# Designing an antibody against acylphosphatase

A tryptophan on a β-strand is the landmark of this site on acylphosphatase from Roseobacter sp. The site also takes in a short loop and a helical surface rich in leucine. Our binder is an antibody Fv, with heavy and light chains each numbered sequentially.

Target: MTASITLTGVLGPAPMLPWIEGHAAKLGIRMRVISASQTCIRFEATGAEEMLQALTLGCSLGPHGVWVETADLTTL

Starting design: VH: QVQLVQSGGGVVQPGRSLKLSCLASGYTFSISLMNWVKQRPGRGLEWIGRIFVFFDETHYNQDFKDRFTISRDKSKNTLYLQMNSLRPEDTAVYYCAREFRRILEDWGQGTLVTVSS VL: DIQMTQSPSTLSASVGDRVTITCKASENINNLLSWYQQKPGKAPKLLIYGASSLQTGVPSRFSGSGSGTDFTLTISSLQPDDFATYYCGQNYSESYTFGQGTKVEVK

Co-folded model of the target and the binder:
């Protein structure tokens, strides 16, 4: 399935995007970044539903220096 | 309803090891963030570490990293704390807690560990 | 690590009193501050998250305020069930830390 994942908060795309990509790869998720800023990152992800849920939960934690206020998964 | 049922405590001599268990139910354990928290008698709370269950990825308070290991068994819905080279200052109640969006929302009942000569 | 300092360490109060507990962080934690209640022999119970958001099932006499480094938990009218120890905890950094606790006891 394909979903849109939207993150908000105090984000640093430089550390955050590789973090997301690394975890997506571990889950067999193919992803495509739609937009990325210091306060909002949106990407599309394709994979099994449970894997997309795991990625979204993982993103709500993030790497050092990132604070995620919201992490939302919307199926497309 | 989230429930965290803890076991595995007891009295042990210094230098020995002990493995604590936390059985989870009422949510999808395999895609959860789980934590251990220490509370010494008459003292406050001290965070030990976290595991992202799905990835088997851990992060530790540096004070515990050398002697304590967090692990899990997804098939048994069980979180573990392996405590090695126990010292008298490890005498405490140990809590497991479920984390959601950086909030420790649900807590187990606690497990007493006593390290005594 | 971010140090959390609570005041007071012990507070004597009567049913009906307004109780105020403060928590100071050693550095800015935005609003990522939680308050917990703990009774003897029991696990901590989450009361407040995000500095001011009330957890489901928590009575409205509990409220939280503050941001940055200075935070306050208020009990507007103390009830018999509220005699307990209260902890603040920061969830901003990768290493979570807690205040040393404030014991609210019968005057």

Every structure and binding effect described here is a computational prediction, and none is measured.

At the start, heavy Ile31, Leu33, Arg50, Phe52, Phe54 and Phe55 cover the target's helices, and heavy Glu57 reaches target His23 and Lys26. Heavy Arg101 and Arg102 hydrogen-bond to the target backbone. Light Leu32 rests on the landmark Trp67, and light Glu94 meets target His64. Each mutant is built on the working design, the best so far, and compared with it.

## Heavy isoleucine 31 to aspartate, heavy phenylalanine 55 to tyrosine

The predicted effect of these edits on binding is strongly negative. In the working design, heavy Ile31 touches target Ala54, and heavy Phe55 lies against target His23, Lys26 and Leu27. The mutant cannot be placed reliably, so we can only infer that added polarity suits these packing contacts poorly. Neither edit is kept.

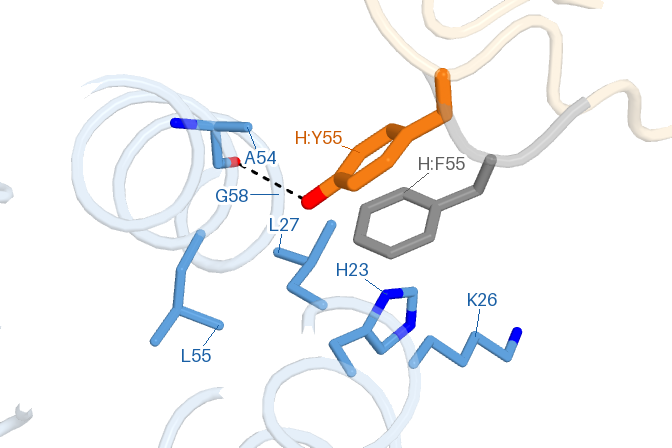
Heavy phenylalanine 55 to tyrosine near target His23, Lys26 and Leu27, with the old side chain gray, the new orange and the target blue. Only one of the repeated predictions is pictured each time, with dashes for its possible hydrogen bonds; a bond that most other predictions lack is treated as absent in the text.

## Heavy glutamate 57 to arginine, light leucine 32 to phenylalanine

For this mutant, we'd expect binding to be much weaker than the working design's. Heavy Glu57 hydrogen-bonds to target His23 and forms a salt bridge with Lys26, which arginine would probably repel. The light edit adds bulk at target Trp67. No dependable structure emerges, and we drop both.

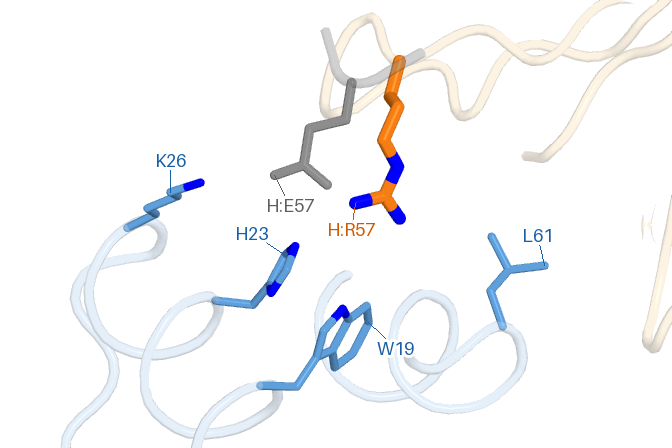
Heavy glutamate 57 to arginine, beside target His23 and Lys26.

## Heavy isoleucine 31 to lysine, heavy glutamate 99 to methionine

This pair gives a large predicted affinity loss and is discarded. Lysine brings a charge to the nonpolar contact with target Ala54, a plausible cost. Heavy Glu99 only grazes target Leu61, and with the new contacts uncertain, its share is unknown.

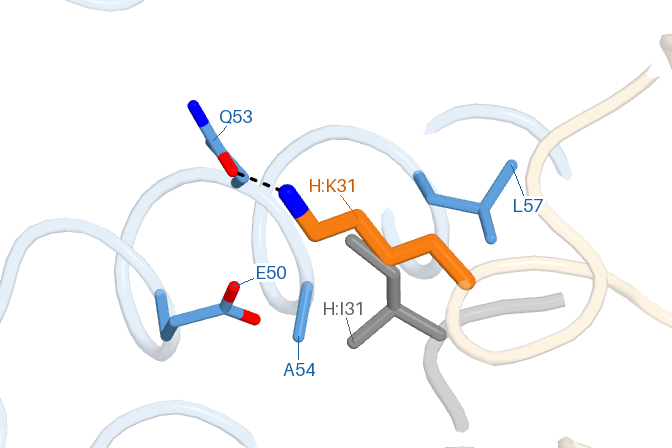
Heavy isoleucine 31 to lysine, near target Glu50, Gln53 and Ala54.

## Heavy serine 32 to tyrosine, leucine 33 to asparagine and arginine 102 to glutamine

With these edits installed, the antibody is predicted to be a far inferior binder, with no settled placement. Originally, heavy Leu33 presses on target Leu57, which heavy Ser32 just brushes, while heavy Arg102 holds target Leu61 by packing and a backbone hydrogen bond. Disturbing the cover over both leucines may be the problem. The starting design stays.

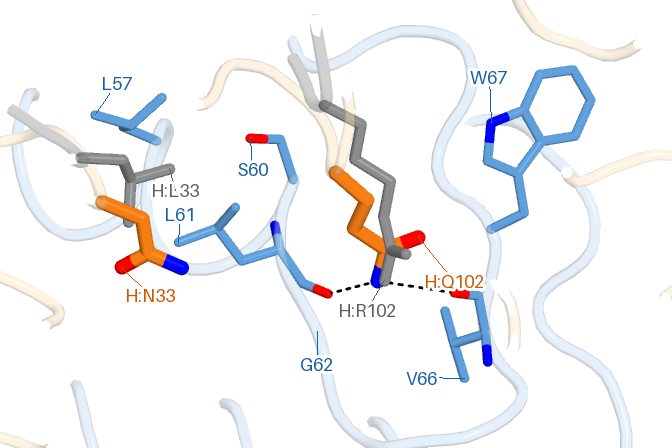
Heavy arginine 102 to glutamine and leucine 33 to asparagine, with target Leu57 and Leu61.

## Heavy phenylalanine 52 to lysine, glutamate 57 to asparagine and isoleucine 103 to alanine

This mutant is expected to show much weaker binding, and we set it aside. Its geometry is unresolved, but lysine replaces a ring lying on target Leu57 and Gly58, and asparagine cannot keep the salt bridge to target Lys26. Either could matter. Heavy Ile103 has no lasting target contact to lose.

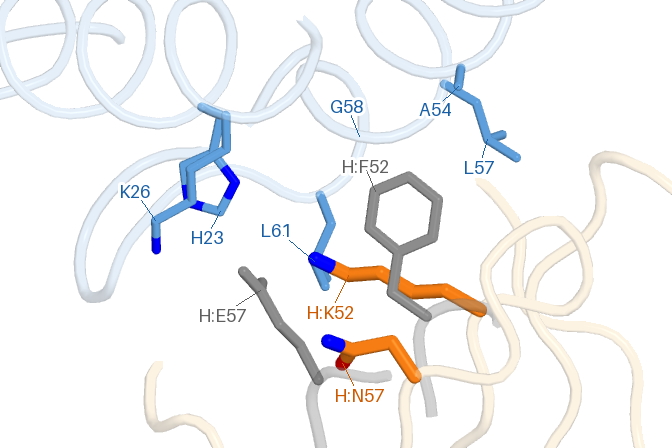
Heavy phenylalanine 52 to lysine and glutamate 57 to asparagine, with target His23, Lys26, Leu57 and Gly58.

## Heavy arginine 101 to glycine, heavy arginine 102 to lysine, light leucine 32 to valine

The computed effect on binding is sharply negative. Heavy Arg101 and Arg102 bond to the backbone of target Ala71 and Leu61 respectively, and light Leu32 touches target Trp67. Glycine may loosen the loop, and lysine may not reproduce arginine's hydrogen bonding, though no trustworthy structure confirms this. Nothing carries forward.

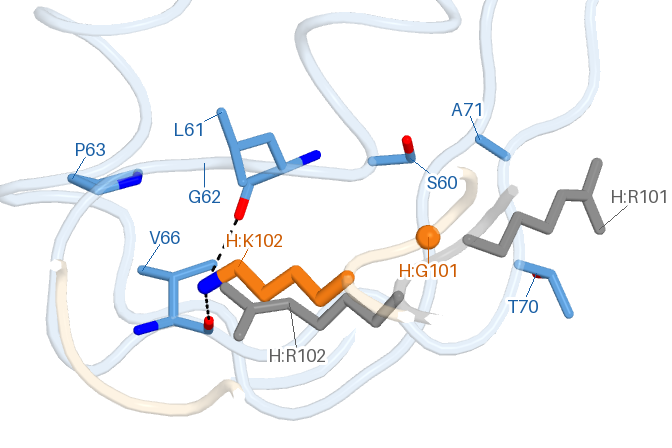
Heavy arginine 101 to glycine and arginine 102 to lysine, near target Leu61 and Ala71.

## Heavy isoleucine 31 to asparagine, heavy arginine 101 to isoleucine

Here we'd expect far weaker binding, so the working design stands. Asparagine puts a polar amide by target Ala54, and isoleucine's side chain cannot hydrogen-bond to target Ala71. The modelled complex is too uncertain to show which matters.

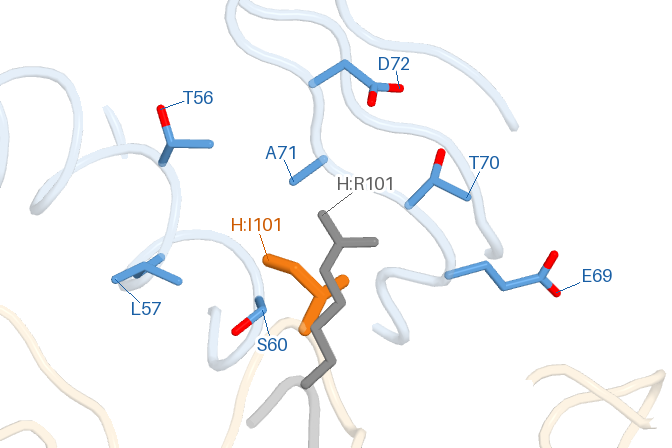
Heavy arginine 101 to isoleucine, beside target Thr70 and Ala71.

## Heavy isoleucine 31 to valine, heavy phenylalanine 55 to leucine, light tyrosine 92 to phenylalanine

These edits give a large predicted affinity gain. Heavy Val31 keeps target Ala54 and adds Glu50 and Gln53. Heavy Leu55 retains target Lys26 and Leu27 but leaves His23. Light Phe92 settles against target Trp67, whereas the tyrosine has no stable contact.

Nearby, heavy Phe52 gains target Ala54 and heavy Phe54 gains target Glu50. Slightly smaller, nonpolar side chains seem to let the surfaces fit more closely, although no single edit can take the credit. This mutant becomes the working design.

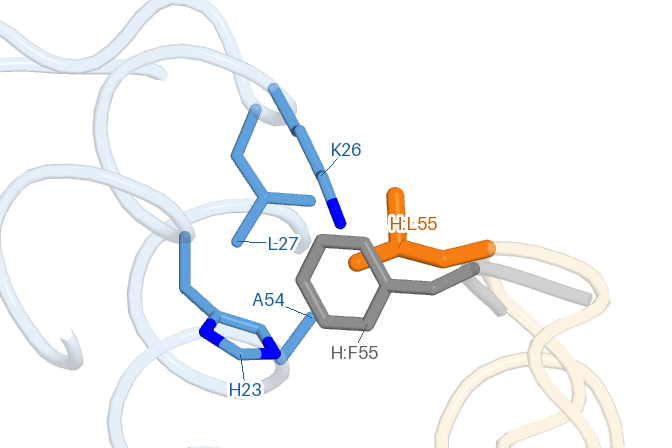
Heavy phenylalanine 55 to leucine, with target His23, Lys26 and Leu27.

## Heavy phenylalanine 52 to glutamate, light asparagine 30 to tyrosine

With this pair installed, the antibody is predicted to be a superior binder. Heavy position 52 gives up target Ala54, Leu57 and Gly58 for a hydrogen bond to His23 and packing against Leu61. Light Tyr30 keeps the asparagine's contact with target Trp67 and extends to Val10.

The neighbours adjust: heavy Glu57 loses its bond to target His23 and leans on Lys26, while heavy Phe100 covers target Leu57. The new charge is probably acceptable because it finds a polar partner. Both edits join the working design.

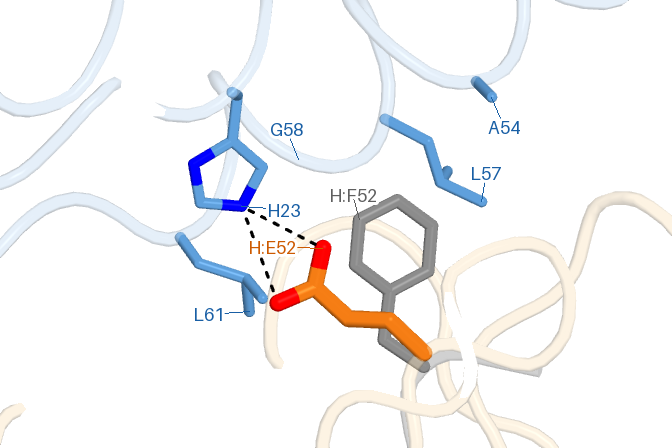
Heavy phenylalanine 52 to glutamate, among target His23, Leu57, Gly58 and Leu61.

## Heavy arginine 50 to methionine, heavy glutamate 52 to asparagine, light asparagine 31 to tryptophan

This mutant is expected to bind much more weakly and is rejected. Heavy Arg50 and Glu52 both touch target Leu61, and the shorter asparagine may miss target His23. Tryptophan might crowd target Trp67, where light Asn31 sits. Without a reliable complex, these remain guesses.

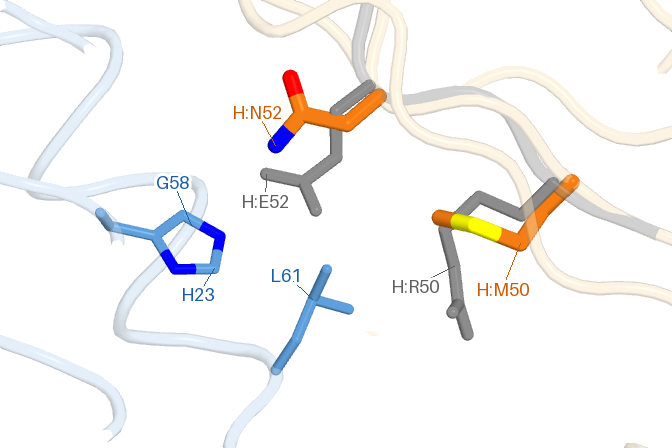
Heavy glutamate 52 to asparagine and arginine 50 to methionine, overlaid on the working design's pose near target His23 and Leu61.

## Heavy glutamate 52 to lysine, heavy glutamate 99 to arginine

The predicted effect is severely negative, with no clear binding arrangement. Both edits reverse a charge, one at the hydrogen bond to target His23 and the other at the fringe of target Leu61. Extra positive charge may be unwelcome in loops already rich in arginine. Both glutamates stay.

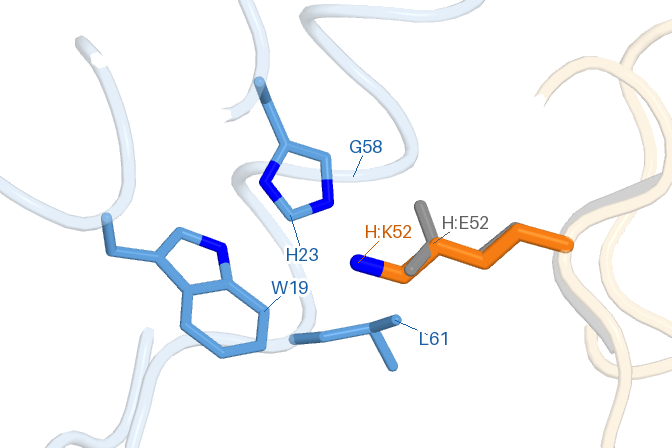
Heavy glutamate 52 to lysine, overlaid on the working design's pose near target Trp19, His23 and Leu61.

## Heavy glutamate 52 to glycine, light asparagine 31 to glutamine

For this mutant, we'd expect much weaker binding, and we keep neither edit. Glycine removes the side chain that reaches target His23 and Leu61, while glutamine lengthens one beside target Trp67. The first looks costlier, but the new contacts cannot be established.

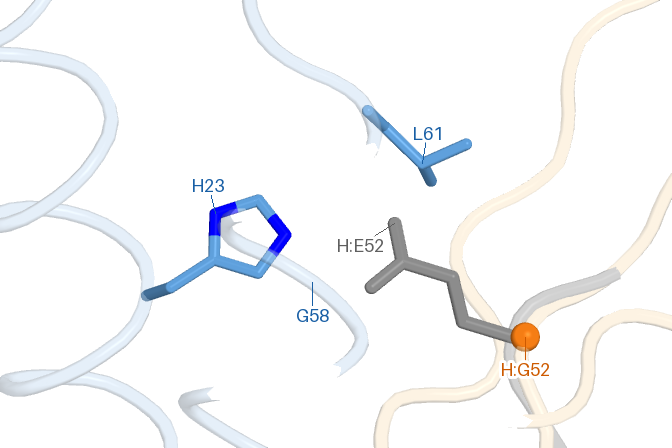
Heavy glutamate 52 to glycine, overlaid on the working design's pose beside target His23, Gly58 and Leu61.

## Heavy arginine 50 to aspartate, heavy arginine 101 to asparagine

The result is a steep predicted affinity loss. Heavy Arg50 lies along target Leu61, and heavy Arg101 bonds to the backbone of target Ala71. Short, polar replacements may reach neither, though their placement is uncertain. The working design is unchanged.

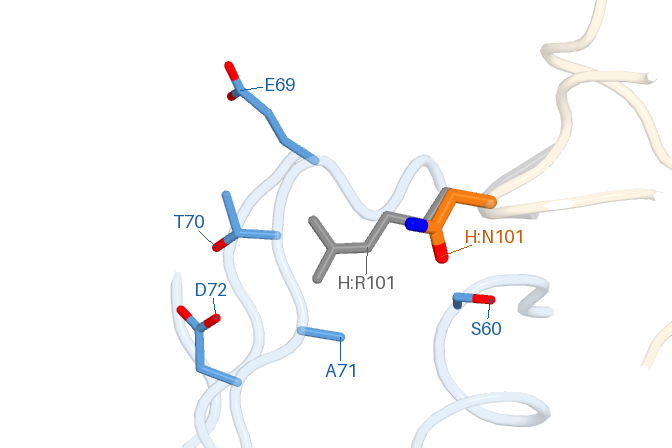
Heavy arginine 101 to asparagine, overlaid on the working design's pose near target Thr70 and Ala71.

## Heavy glutamate 52 to aspartate, light leucine 32 to valine

With these edits in place, the modelled binder is far inferior, and we discard it. Heavy Asp52 loses glutamate's hold on target His23 and Leu61, and heavy Phe100 leaves target Leu57. Light Val32, like the leucine, touches target Trp67. Aspartate has glutamate's charge but is one methylene shorter, which suggests that reach matters at heavy position 52.

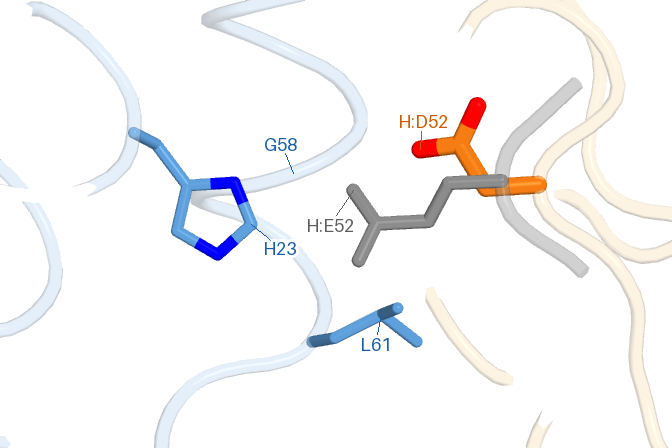
Heavy glutamate 52 to aspartate, with target His23, Gly58 and Leu61.

## Heavy valine 31 to isoleucine, heavy glutamate 99 to threonine

This mutant is expected to show far weaker binding and is dropped. Heavy Ile31 keeps valine's contacts with target Gln53 and Ala54 and also touches Glu50. Heavy Thr99 loses a marginal contact with target Leu61, and heavy Phe100 again leaves target Leu57. Heavy Glu99 may help position its loop, but the contacts do not fully explain so large a loss.

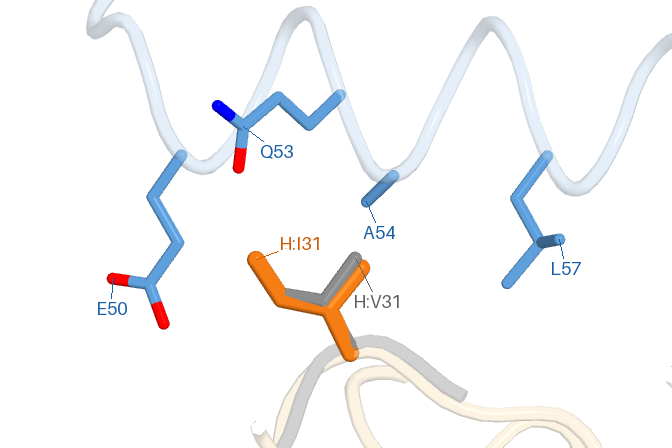
Heavy valine 31 to isoleucine, near target Glu50, Gln53 and Ala54.

## Heavy arginine 101 to leucine, light leucine 32 to alanine

The predicted effect on binding is positive. Heavy Leu101 trades the backbone bond to target Ala71 for packing against Thr70, and light Ala32 still touches target Trp67. Heavy Arg102 now reaches that tryptophan as light Tyr30 leaves it. Light Asn31 gains a hydrogen bond to target Glu69, and light Glu94 gains one to target His64.

The smaller residues may let their neighbours settle differently, though we cannot separate the edits' contributions. Both enter the working design.

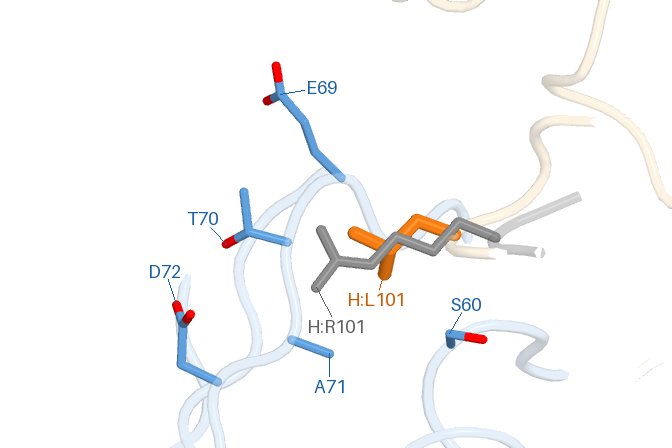
Heavy arginine 101 to leucine, beside target Glu69, Thr70 and Ala71.

## Heavy glutamate 52 to proline, light tyrosine 30 to leucine

We'd expect binding to be much weaker than the working design's. Proline cannot supply glutamate's bond to target His23 and may distort the loop, while leucine may fall short of target Val10, which the tyrosine touches. No credible complex is found, and neither edit stays.

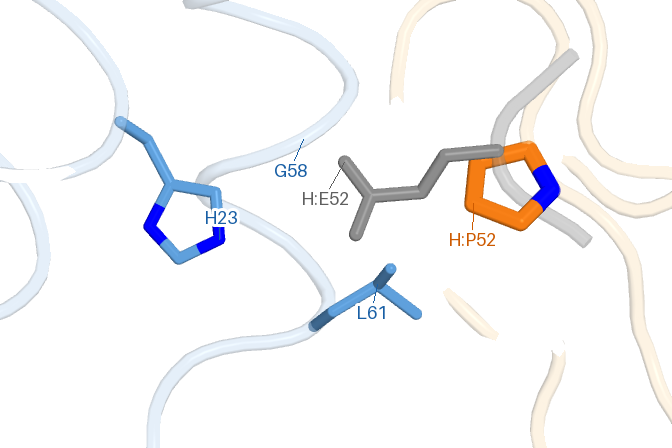
Heavy glutamate 52 to proline, near target His23, Gly58 and Leu61.

## What this target wants from a binder

The best design carries heavy Val31, Glu52, Leu55 and Leu101 with light Tyr30, Ala32 and Phe92. It is predicted to bind far better than the start, and its interface is modelled with confidence.

Final design: VH: QVQLVQSGGGVVQPGRSLKLSCLASGYTFSVSLMNWVKQRPGRGLEWIGRIEVFLDETHYNQDFKDRFTISRDKSKNTLYLQMNSLRPEDTAVYYCAREFLRILEDWGQGTLVTVSS VL: DIQMTQSPSTLSASVGDRVTITCKASENIYNALSWYQQKPGKAPKLLIYGASSLQTGVPSRFSGSGSGTDFTLTISSLQPDDFATYYCGQNFSESYTFGQGTKVEVK

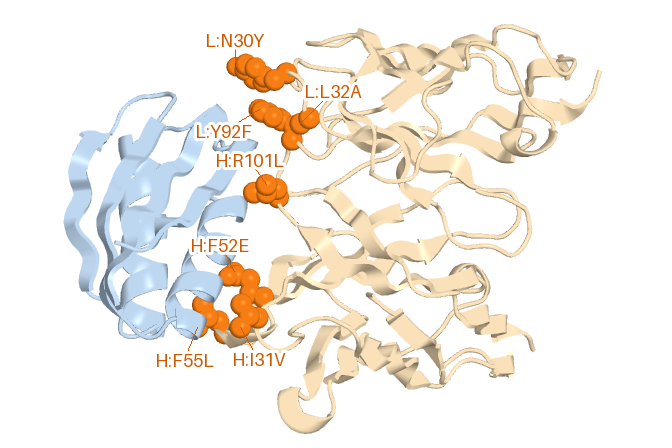
The final complex, with the target pale blue, the binder pale orange and side chains that differ from the start as orange spheres.

The predictions favor nonpolar cover over the target's helices: heavy Val31 at Ala54, heavy Phe54 and Leu55 at Leu27, and heavy Leu33 and Phe100 at Leu57. Around target Trp67 they favor an aromatic ring at light 92 and a small residue at light 32, flanked by light Tyr30 on target Val10 and heavy Leu101 on target Thr70.

They also favor polar side chains long enough to reach a partner. Heavy Glu52 meets target His23, heavy Glu57 pairs with target Lys26, and light Asn31 and Glu94 bond to target Glu69 and His64. Heavy Arg50 and Arg102 lie against target Leu61, with Arg102 also gripping the nearby backbone.

The predictions disfavor mutants with polar or charged residues at heavy 31, short or positive ones at heavy 52, or replacements for heavy Arg50, Glu57, Glu99 or Arg102. Because every mutant combines edits, these preferences describe combinations more securely than single positions.